# A minibinder on the strands and loops of a Ralstonia protein

The surface this binder covers is a patch of beta strands and neighbouring loops on a carboxypeptidase regulatory-like domain-containing protein from Ralstonia solanacearum. It mixes a little exposed hydrophobic area with many polar and charged side chains.

Target sequence: MLAALTCTAYPQGEDSPMNDAPLRGGTATKQNATLVVIVLGNHHPIVNADVQVSATVLSSEPQDLHRMTDANGRASFASIATGAFTVRVIATGWKTTKPHTTLNAGDNQLIIELEAEASQPR

Starting binder, 72 residues: SIRAEQRREMAALLRELKRRGANPQRVRNYEAWFRSNFPGEEQGEEEEEMTEEEAEDNRQIMATLRSMLREV

In silico complex, binder last:
Amino acid sequence: MLAALTCTAYPQGEDSPMNDAPLRGGTATKQNATLVVIVLGNHHPIVNADVQVSATVLSSEPQDLHRMTDANGRASFASIATGAFTVRVIATGWKTTKPHTTLNAGDNQLIIELEAEASQPR
Amino acid sequence: SIRAEQRREMAALLRELKRRGANPQRVRNYEAWFRSNFPGEEQGEEEEEMTEEEAEDNRQIMATLRSMLREV
Repeated sequence: MLAALTCTAYPQGEDSPMNDAPLRGGTATKQNATLVVIVLGNHHPIVNADVQVSATVLSSEPQDLHRMTDANGRASFASIATGAFTVRVIATGWKTTKPHTTLNAGDNQLIIELEAEASQPR
Repeated sequence: SIRAEQRREMAALLRELKRRGANPQRVRNYEAWFRSNFPGEEQGEEEEEMTEEEAEDNRQIMATLRSMLREV
């Protein structure tokens, strides 16, 4: 009987165990953005493009966020800060580009269409 | 000049990445970029005005190359 289910046997709105404060009241940079960069050329995914993500306003720390796109033309970055960023794409046969974007908390997507590199002037 | 120094340093980084056996596809990407961005000897000593933005871009690419070298 009982109300057993409704209740009493289960006393907690349990929260995450991480609530034990990896943060000691210090200032924490919010690292809650995820970015998926999709690289296209002539409407096709560009595989093995190099994608570099750099914060525009991060002070003094080197940026090491770089990945190659996968077979679907995607490079994913998780647990990055919000704010203003540049995203540089380098791929053989395509002109390099560096669009600017603003990342919000949660999921962000950036679609970058590359222009083919001109063969040569005539 | 700043452009000449960056050209020299990037060429050295790319050479070292190849020597250490870095991922060939990544090296190819950056070699192609290098050829487009530094297309041989620029004429004249006054570099075409390299904006602060261009110089910073090149520094960021060099930082990426150094990061790749550490991973190898």

The binder's second helix lies across the target's Asp50, Met68, Ile90 and the loop around Thr92. Its third helix faces the target's Gln52, His66, Arg88 and Lys98. Every structure and outcome here is computed, and none is measured. Each design is made from the current lead and compared with it, beginning with the starting binder.

## The Ile90 patch and the charged residues around it

W33A removes the binder's Trp33 ring, which rests against the target's Ile90 and Thr96. With W33A, the modelled complex seems far more loosely bound. No reliable placement of the binder emerges, suggesting that this design depends on the ring to cover that patch.

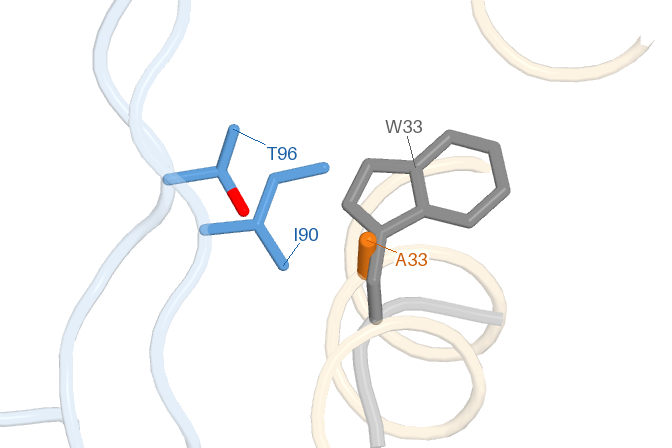
W33A beside the target's Ile90 and Thr96, with the old side chain gray, the new one orange and target residues blue. Only one of the repeated predictions is pictured each time, with dashes for its possible hydrogen bonds; the discussion ignores those that don't recur across predictions.

D57A takes away the binder's Asp57, which forms salt bridges with the target's Arg88 and Lys98. The predicted outcome is a large loss of binding. The binder's position becomes uncertain, probably because alanine offers these positive charges no partner.

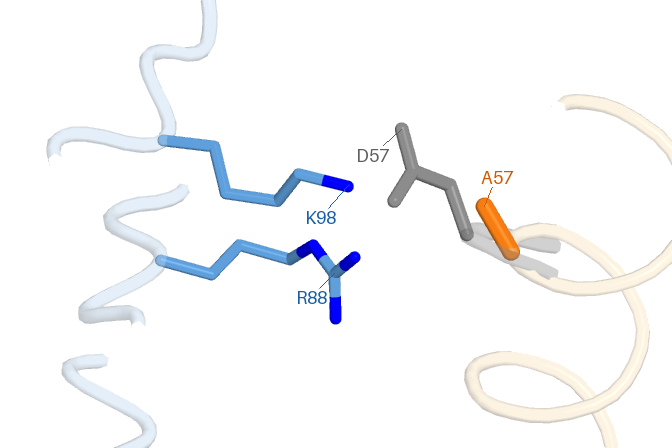
D57A with the target's Arg88 and Lys98.

R26K replaces the binder's Arg26, which pairs with the target's Asp50, hydrogen bonds to His66 and leans on His66 and Met68. The variant is predicted to bind less strongly. Lysine keeps the salt bridge, the hydrogen bond and the Met68 contact, but loses the packing against His66. Arginine's broad, flat tip may fit here better.

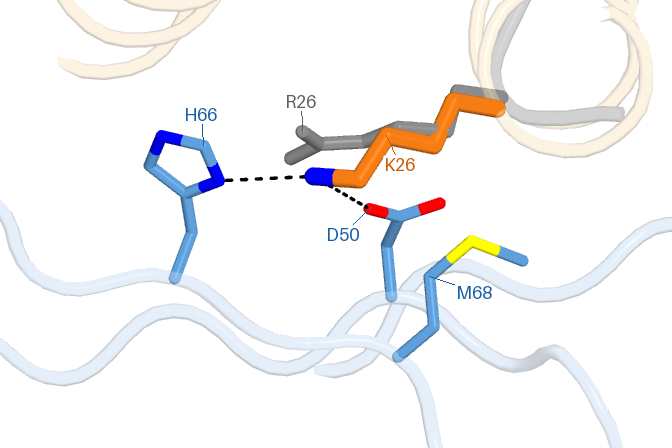
R26K with the target's Asp50, His66 and Met68.

R26E + T64A reverses that arginine's charge and trims the binder's Thr64, which hydrogen bonds to the target's Gln52 and touches Gln52 and His66. In the model, this looks like a much worse binder than the current lead. It has no dependable docked position. Repulsion from Asp50 is plausible, but either mutation could contribute.

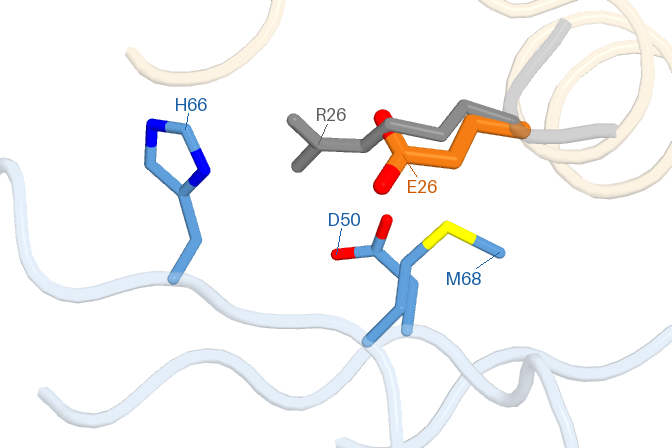
R26E with the target's Asp50, His66 and Met68, the variant overlaid on the earlier design's pose.

## The rim of the interface

R28L + S67K changes the binder's Arg28, which has a backbone hydrogen bond with the target's Thr92, and Ser67, which hydrogen bonds to His66. With this pair, the predicted complex seems more loosely bound. Leu28 only grazes Thr92, while Lys67 forms a salt bridge with the target's Asp64. The binder's Tyr30 also loses its hydrogen bond to Asp50, and Arg26 trades packing against Met68 for Asp50. The new salt bridge apparently cannot offset the disruption.

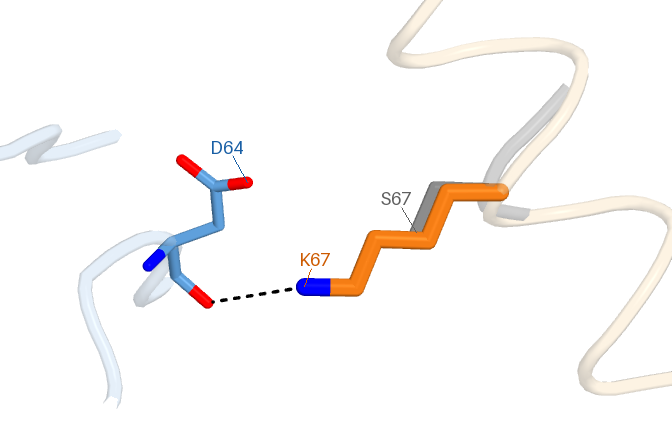
S67K with the target's Asp64, the old binder overlaid on the new pose.

E53D shortens the binder's Glu53, which just brushes the target's Lys98. The computed outcome is no real change in binding. Asp53 has no lasting target contact, so there was probably little to lose. The lead stays the same.

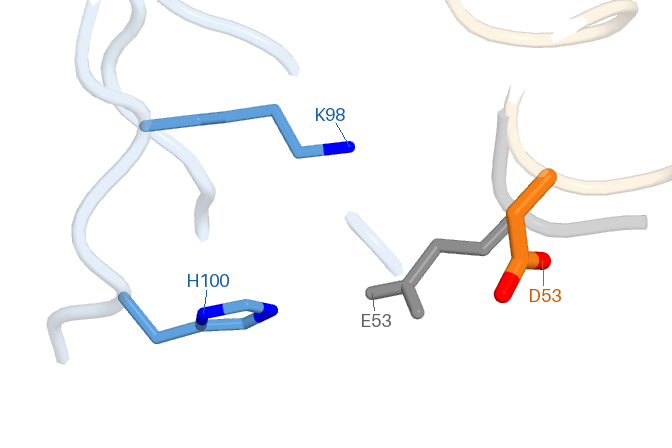
E53D near the target's Lys98 and His100.

## Around Ile90 and Arg88

W33S + I61T puts small polar residues in place of the binder's Trp33, over the target's Ile90 and Thr96, and Ile61, against Arg88. The variant is predicted to bind far less strongly. Ser33 hardly reaches its old partners. Thr61 hydrogen bonds to Arg88, but the binder's Gln60 loses its bond to that arginine, and Ser36 loses its bond to the target's Glu117. Reduced hydrophobic cover is a likely cause, though the mutations' shares cannot be separated.

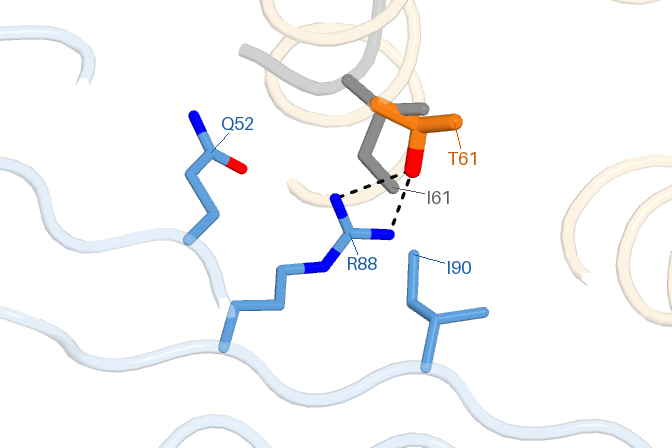
I61T with the target's Gln52, Arg88 and Ile90.

N29F replaces the binder's Asn29, which hydrogen bonds to the target's Asn48 backbone and to Thr92, including its backbone. The modelled variant looks like a worse binder than the current lead. Phe29 settles against the target's Asp50, Met68 and Ile90, and the binder shifts, losing contacts at Thr92 and Glu117. Asparagine's hydrogen bonds probably hold the helix in register in a way a phenyl ring cannot.

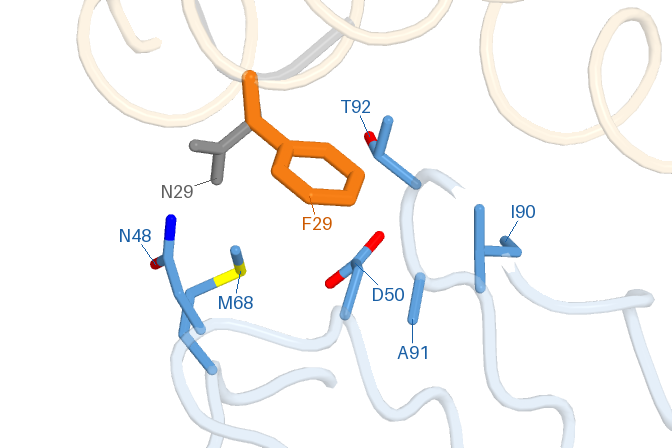
N29F with the target's Asn48, Asp50, Met68, Ile90, Ala91 and Thr92, the old binder overlaid on the new pose.

Q60H swaps the binder's Gln60, hydrogen bonded to the target's Arg88, for histidine. With Q60H, the predicted complex seems more tightly bound, and this becomes the current lead. His60 lies against Arg88 and makes a backbone hydrogen bond with the target's Gln52, while the binder's Ile61 eases away from Arg88. A flat, polar ring may suit this spot because it can both pack and hydrogen bond.

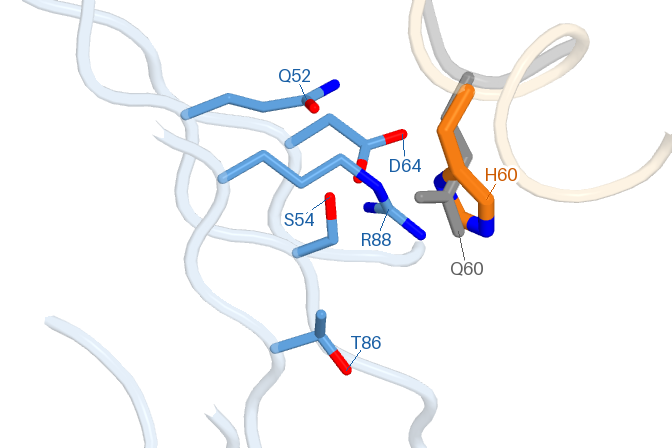
Q60H with the target's Gln52, Ser54, Asp64, Thr86 and Arg88.

## Along the strands from Asp50 to Ile90

R26E now comes alone, replacing the binder arginine that engages the target's Asp50, His66 and Met68. The predicted outcome is a large loss of binding. Glu26 still touches Met68 but sits close to Asp50, and the binder's Ser67 loses its hydrogen bond to His66. Turning an attraction into a repulsion is the likely cost.

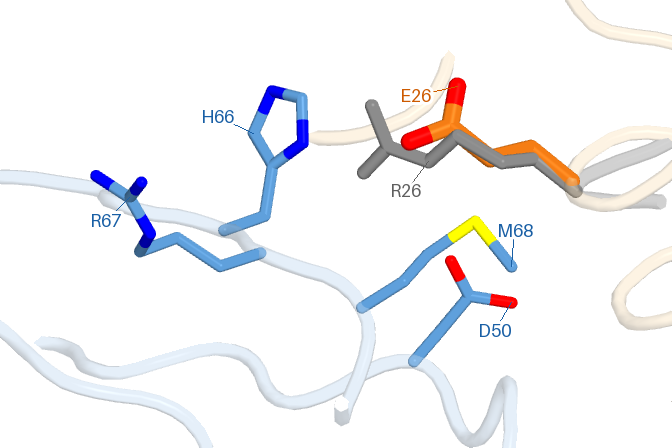
R26E with the target's Asp50, His66, Arg67 and Met68.

I61L alters the binder's Ile61, now in only light contact with the target's Gln52, Arg88 and Ile90. The variant is predicted to bind far less strongly. Yet Leu61 sits more snugly against Arg88 and Ile90, so the contacts do not explain the result.

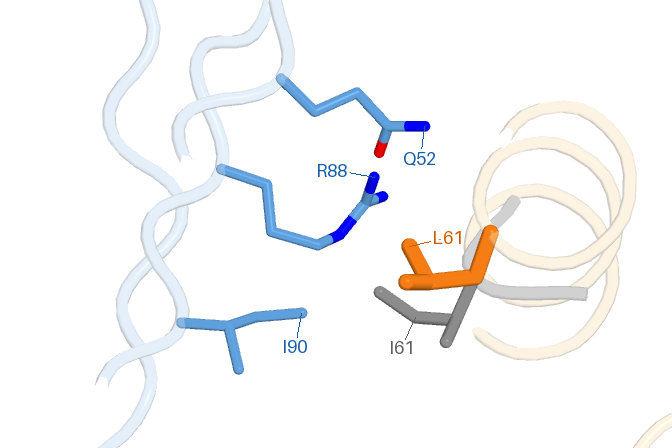
I61L with the target's Gln52, Arg88 and Ile90.

## The loops and the His66 edge

S36Q + S67Y enlarges the binder's Ser36, hydrogen bonded to the target's Glu117, and Ser67, hydrogen bonded to His66. In the model, this looks like a better binder than the current lead, and it takes over, carrying His60 with it. Gln36 hydrogen bonds to the backbone of the target's Trp94 and Thr96 and to the Thr96 side chain, and rests against Glu117. Tyr67 lies against His66, which Arg26 no longer packs against. Longer reach into the loop and ring-to-ring contact could both help, but neither is tested alone.

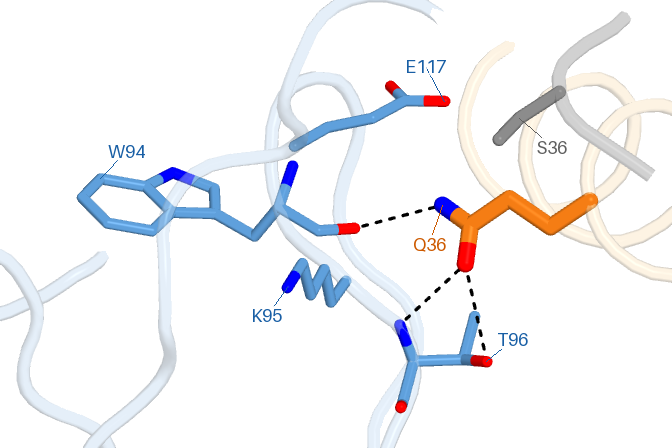
S36Q with the target's Trp94, Lys95, Thr96 and Glu117.

R28A + Y67Q changes the binder's Arg28, with its backbone bond to the target's Thr92, and Tyr67, against His66. With this pair, the computed complex seems more loosely bound. Ala28 keeps the backbone bond, and Gln67 hydrogen bonds to His66. Losing the aromatic packing is a reasonable explanation, although Arg28 may matter too.

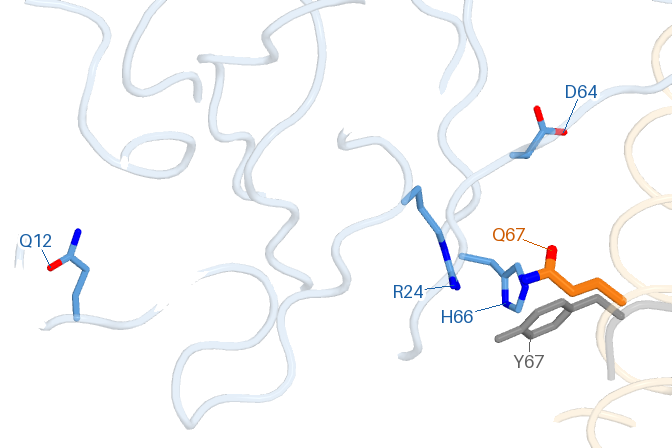
Y67Q with the target's Gln12, Arg24, Asp64 and His66.

## The second helix and residues off the interface

R26E is tried on this lead, where the binder's Arg26 pairs with the target's Asp50, hydrogen bonds to His66 and touches Met68. The predicted outcome is a loss of binding. Glu26 keeps the His66 bond and the Met68 contact but presses against Asp50, so like charges again seem responsible.

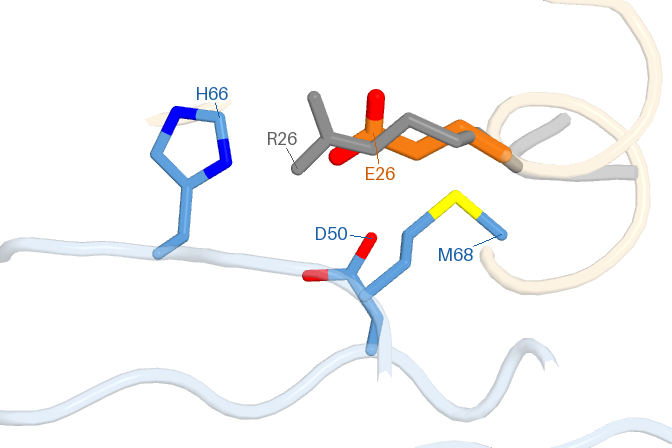
R26E with the target's Asp50, His66 and Met68.

W33A again removes the binder's ring from the target's Ile90 and Thr96. The variant is predicted to bind about as strongly, and the lead is unchanged. Ala33 scarcely reaches either residue, while the binder's Tyr30 gains a hydrogen bond to the target's Gln52. The same mutation was very costly in the starting design, so His60, Gln36 and Tyr67 may collectively make the ring less necessary.

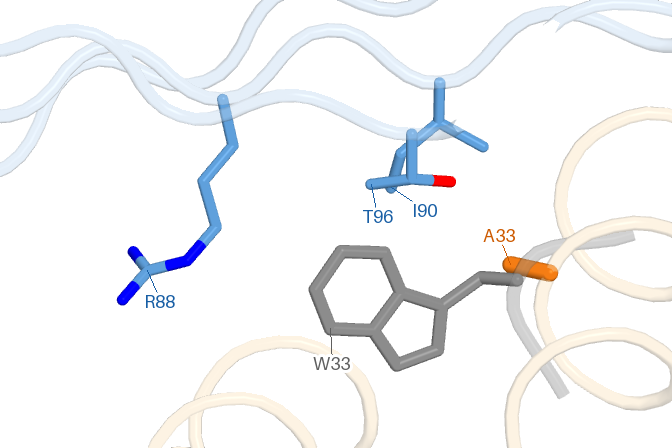
W33A with the target's Arg88, Ile90 and Thr96.

R26E + E52A combines the loss of Arg26's salt bridge to the target's Asp50 with a change at the binder's Glu52, which has no persistent target contact. The modelled variant looks like a worse binder than the current lead. Glu26 again crowds Asp50, and Ala52 stays clear of the target. The result resembles R26E alone, pointing to the charge reversal.

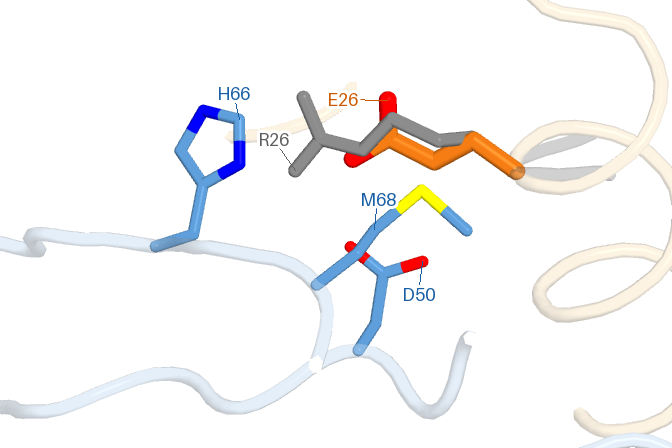
R26E, from the design with E52A, beside the target's Asp50, His66 and Met68.

R26E + E71A pairs the same reversal with a change at the binder's Glu71, also without a steady partner on the target. With this pair, the predicted complex seems far more loosely bound. Glu26 sits by Asp50 and now lacks the His66 hydrogen bond, which may deepen the loss. Ala71 makes no lasting contact, so its role is unclear.

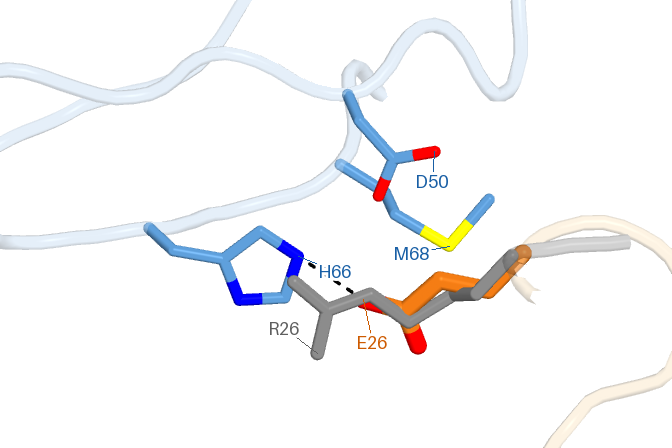
R26E, from the design with E71A, beside the target's Asp50, His66 and Met68.

E52A alone trims the binder's Glu52, which does not engage the target. The computed outcome is no real change in binding, and the mutation is not kept. Ala52 is equally uninvolved, supporting the idea that R26E caused the loss when they were combined.

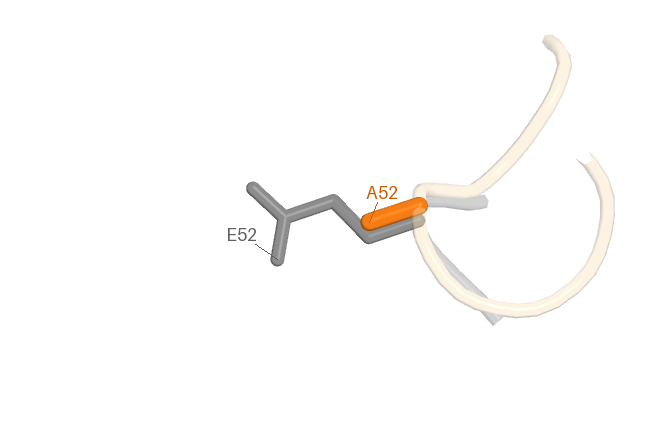
E52A, with no target residue near enough to be drawn.

## What this surface wants

The best design carries S36Q + Q60H + S67Y. It is predicted to bind far better than the start, with a confidently modelled interface.

Final sequence: SIRAEQRREMAALLRELKRRGANPQRVRNYEAWFRQNFPGEEQGEEEEEMTEEEAEDNRHIMATLRYMLREV

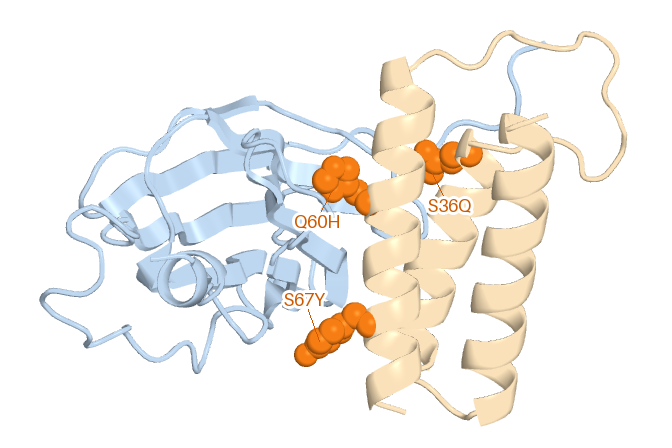
The whole final complex, with the target pale blue, the binder pale orange and side chains that differ from the start as orange spheres.

On the binder's second helix, the predictions favor arginine at 26, facing the target's Asp50, and asparagine at 29, hydrogen bonding to Asn48 and Thr92. Tyr30 also contacts Asp50 and Ile90, but is never varied. Tryptophan at 33 covers Ile90 and Thr96, though it appears dispensable in the best design.

On the third helix, they favor aspartate at 57 for the target's Arg88 and Lys98, isoleucine at 61, and histidine at 60, which in the final model lies against Arg88 and hydrogen bonds to the target's Ser54 and Asp64. At the edges, they favor the combination of glutamine at 36, reaching the Thr96 loop, and tyrosine at 67, against His66. Binder positions 52 and 53 tolerate the changes tried.

Above all, the predictions argue against a negative charge facing Asp50. They also discourage removing the acid at 57, placing a bulky hydrophobic ring at 29, and assuming that leucine can stand in for isoleucine at 61.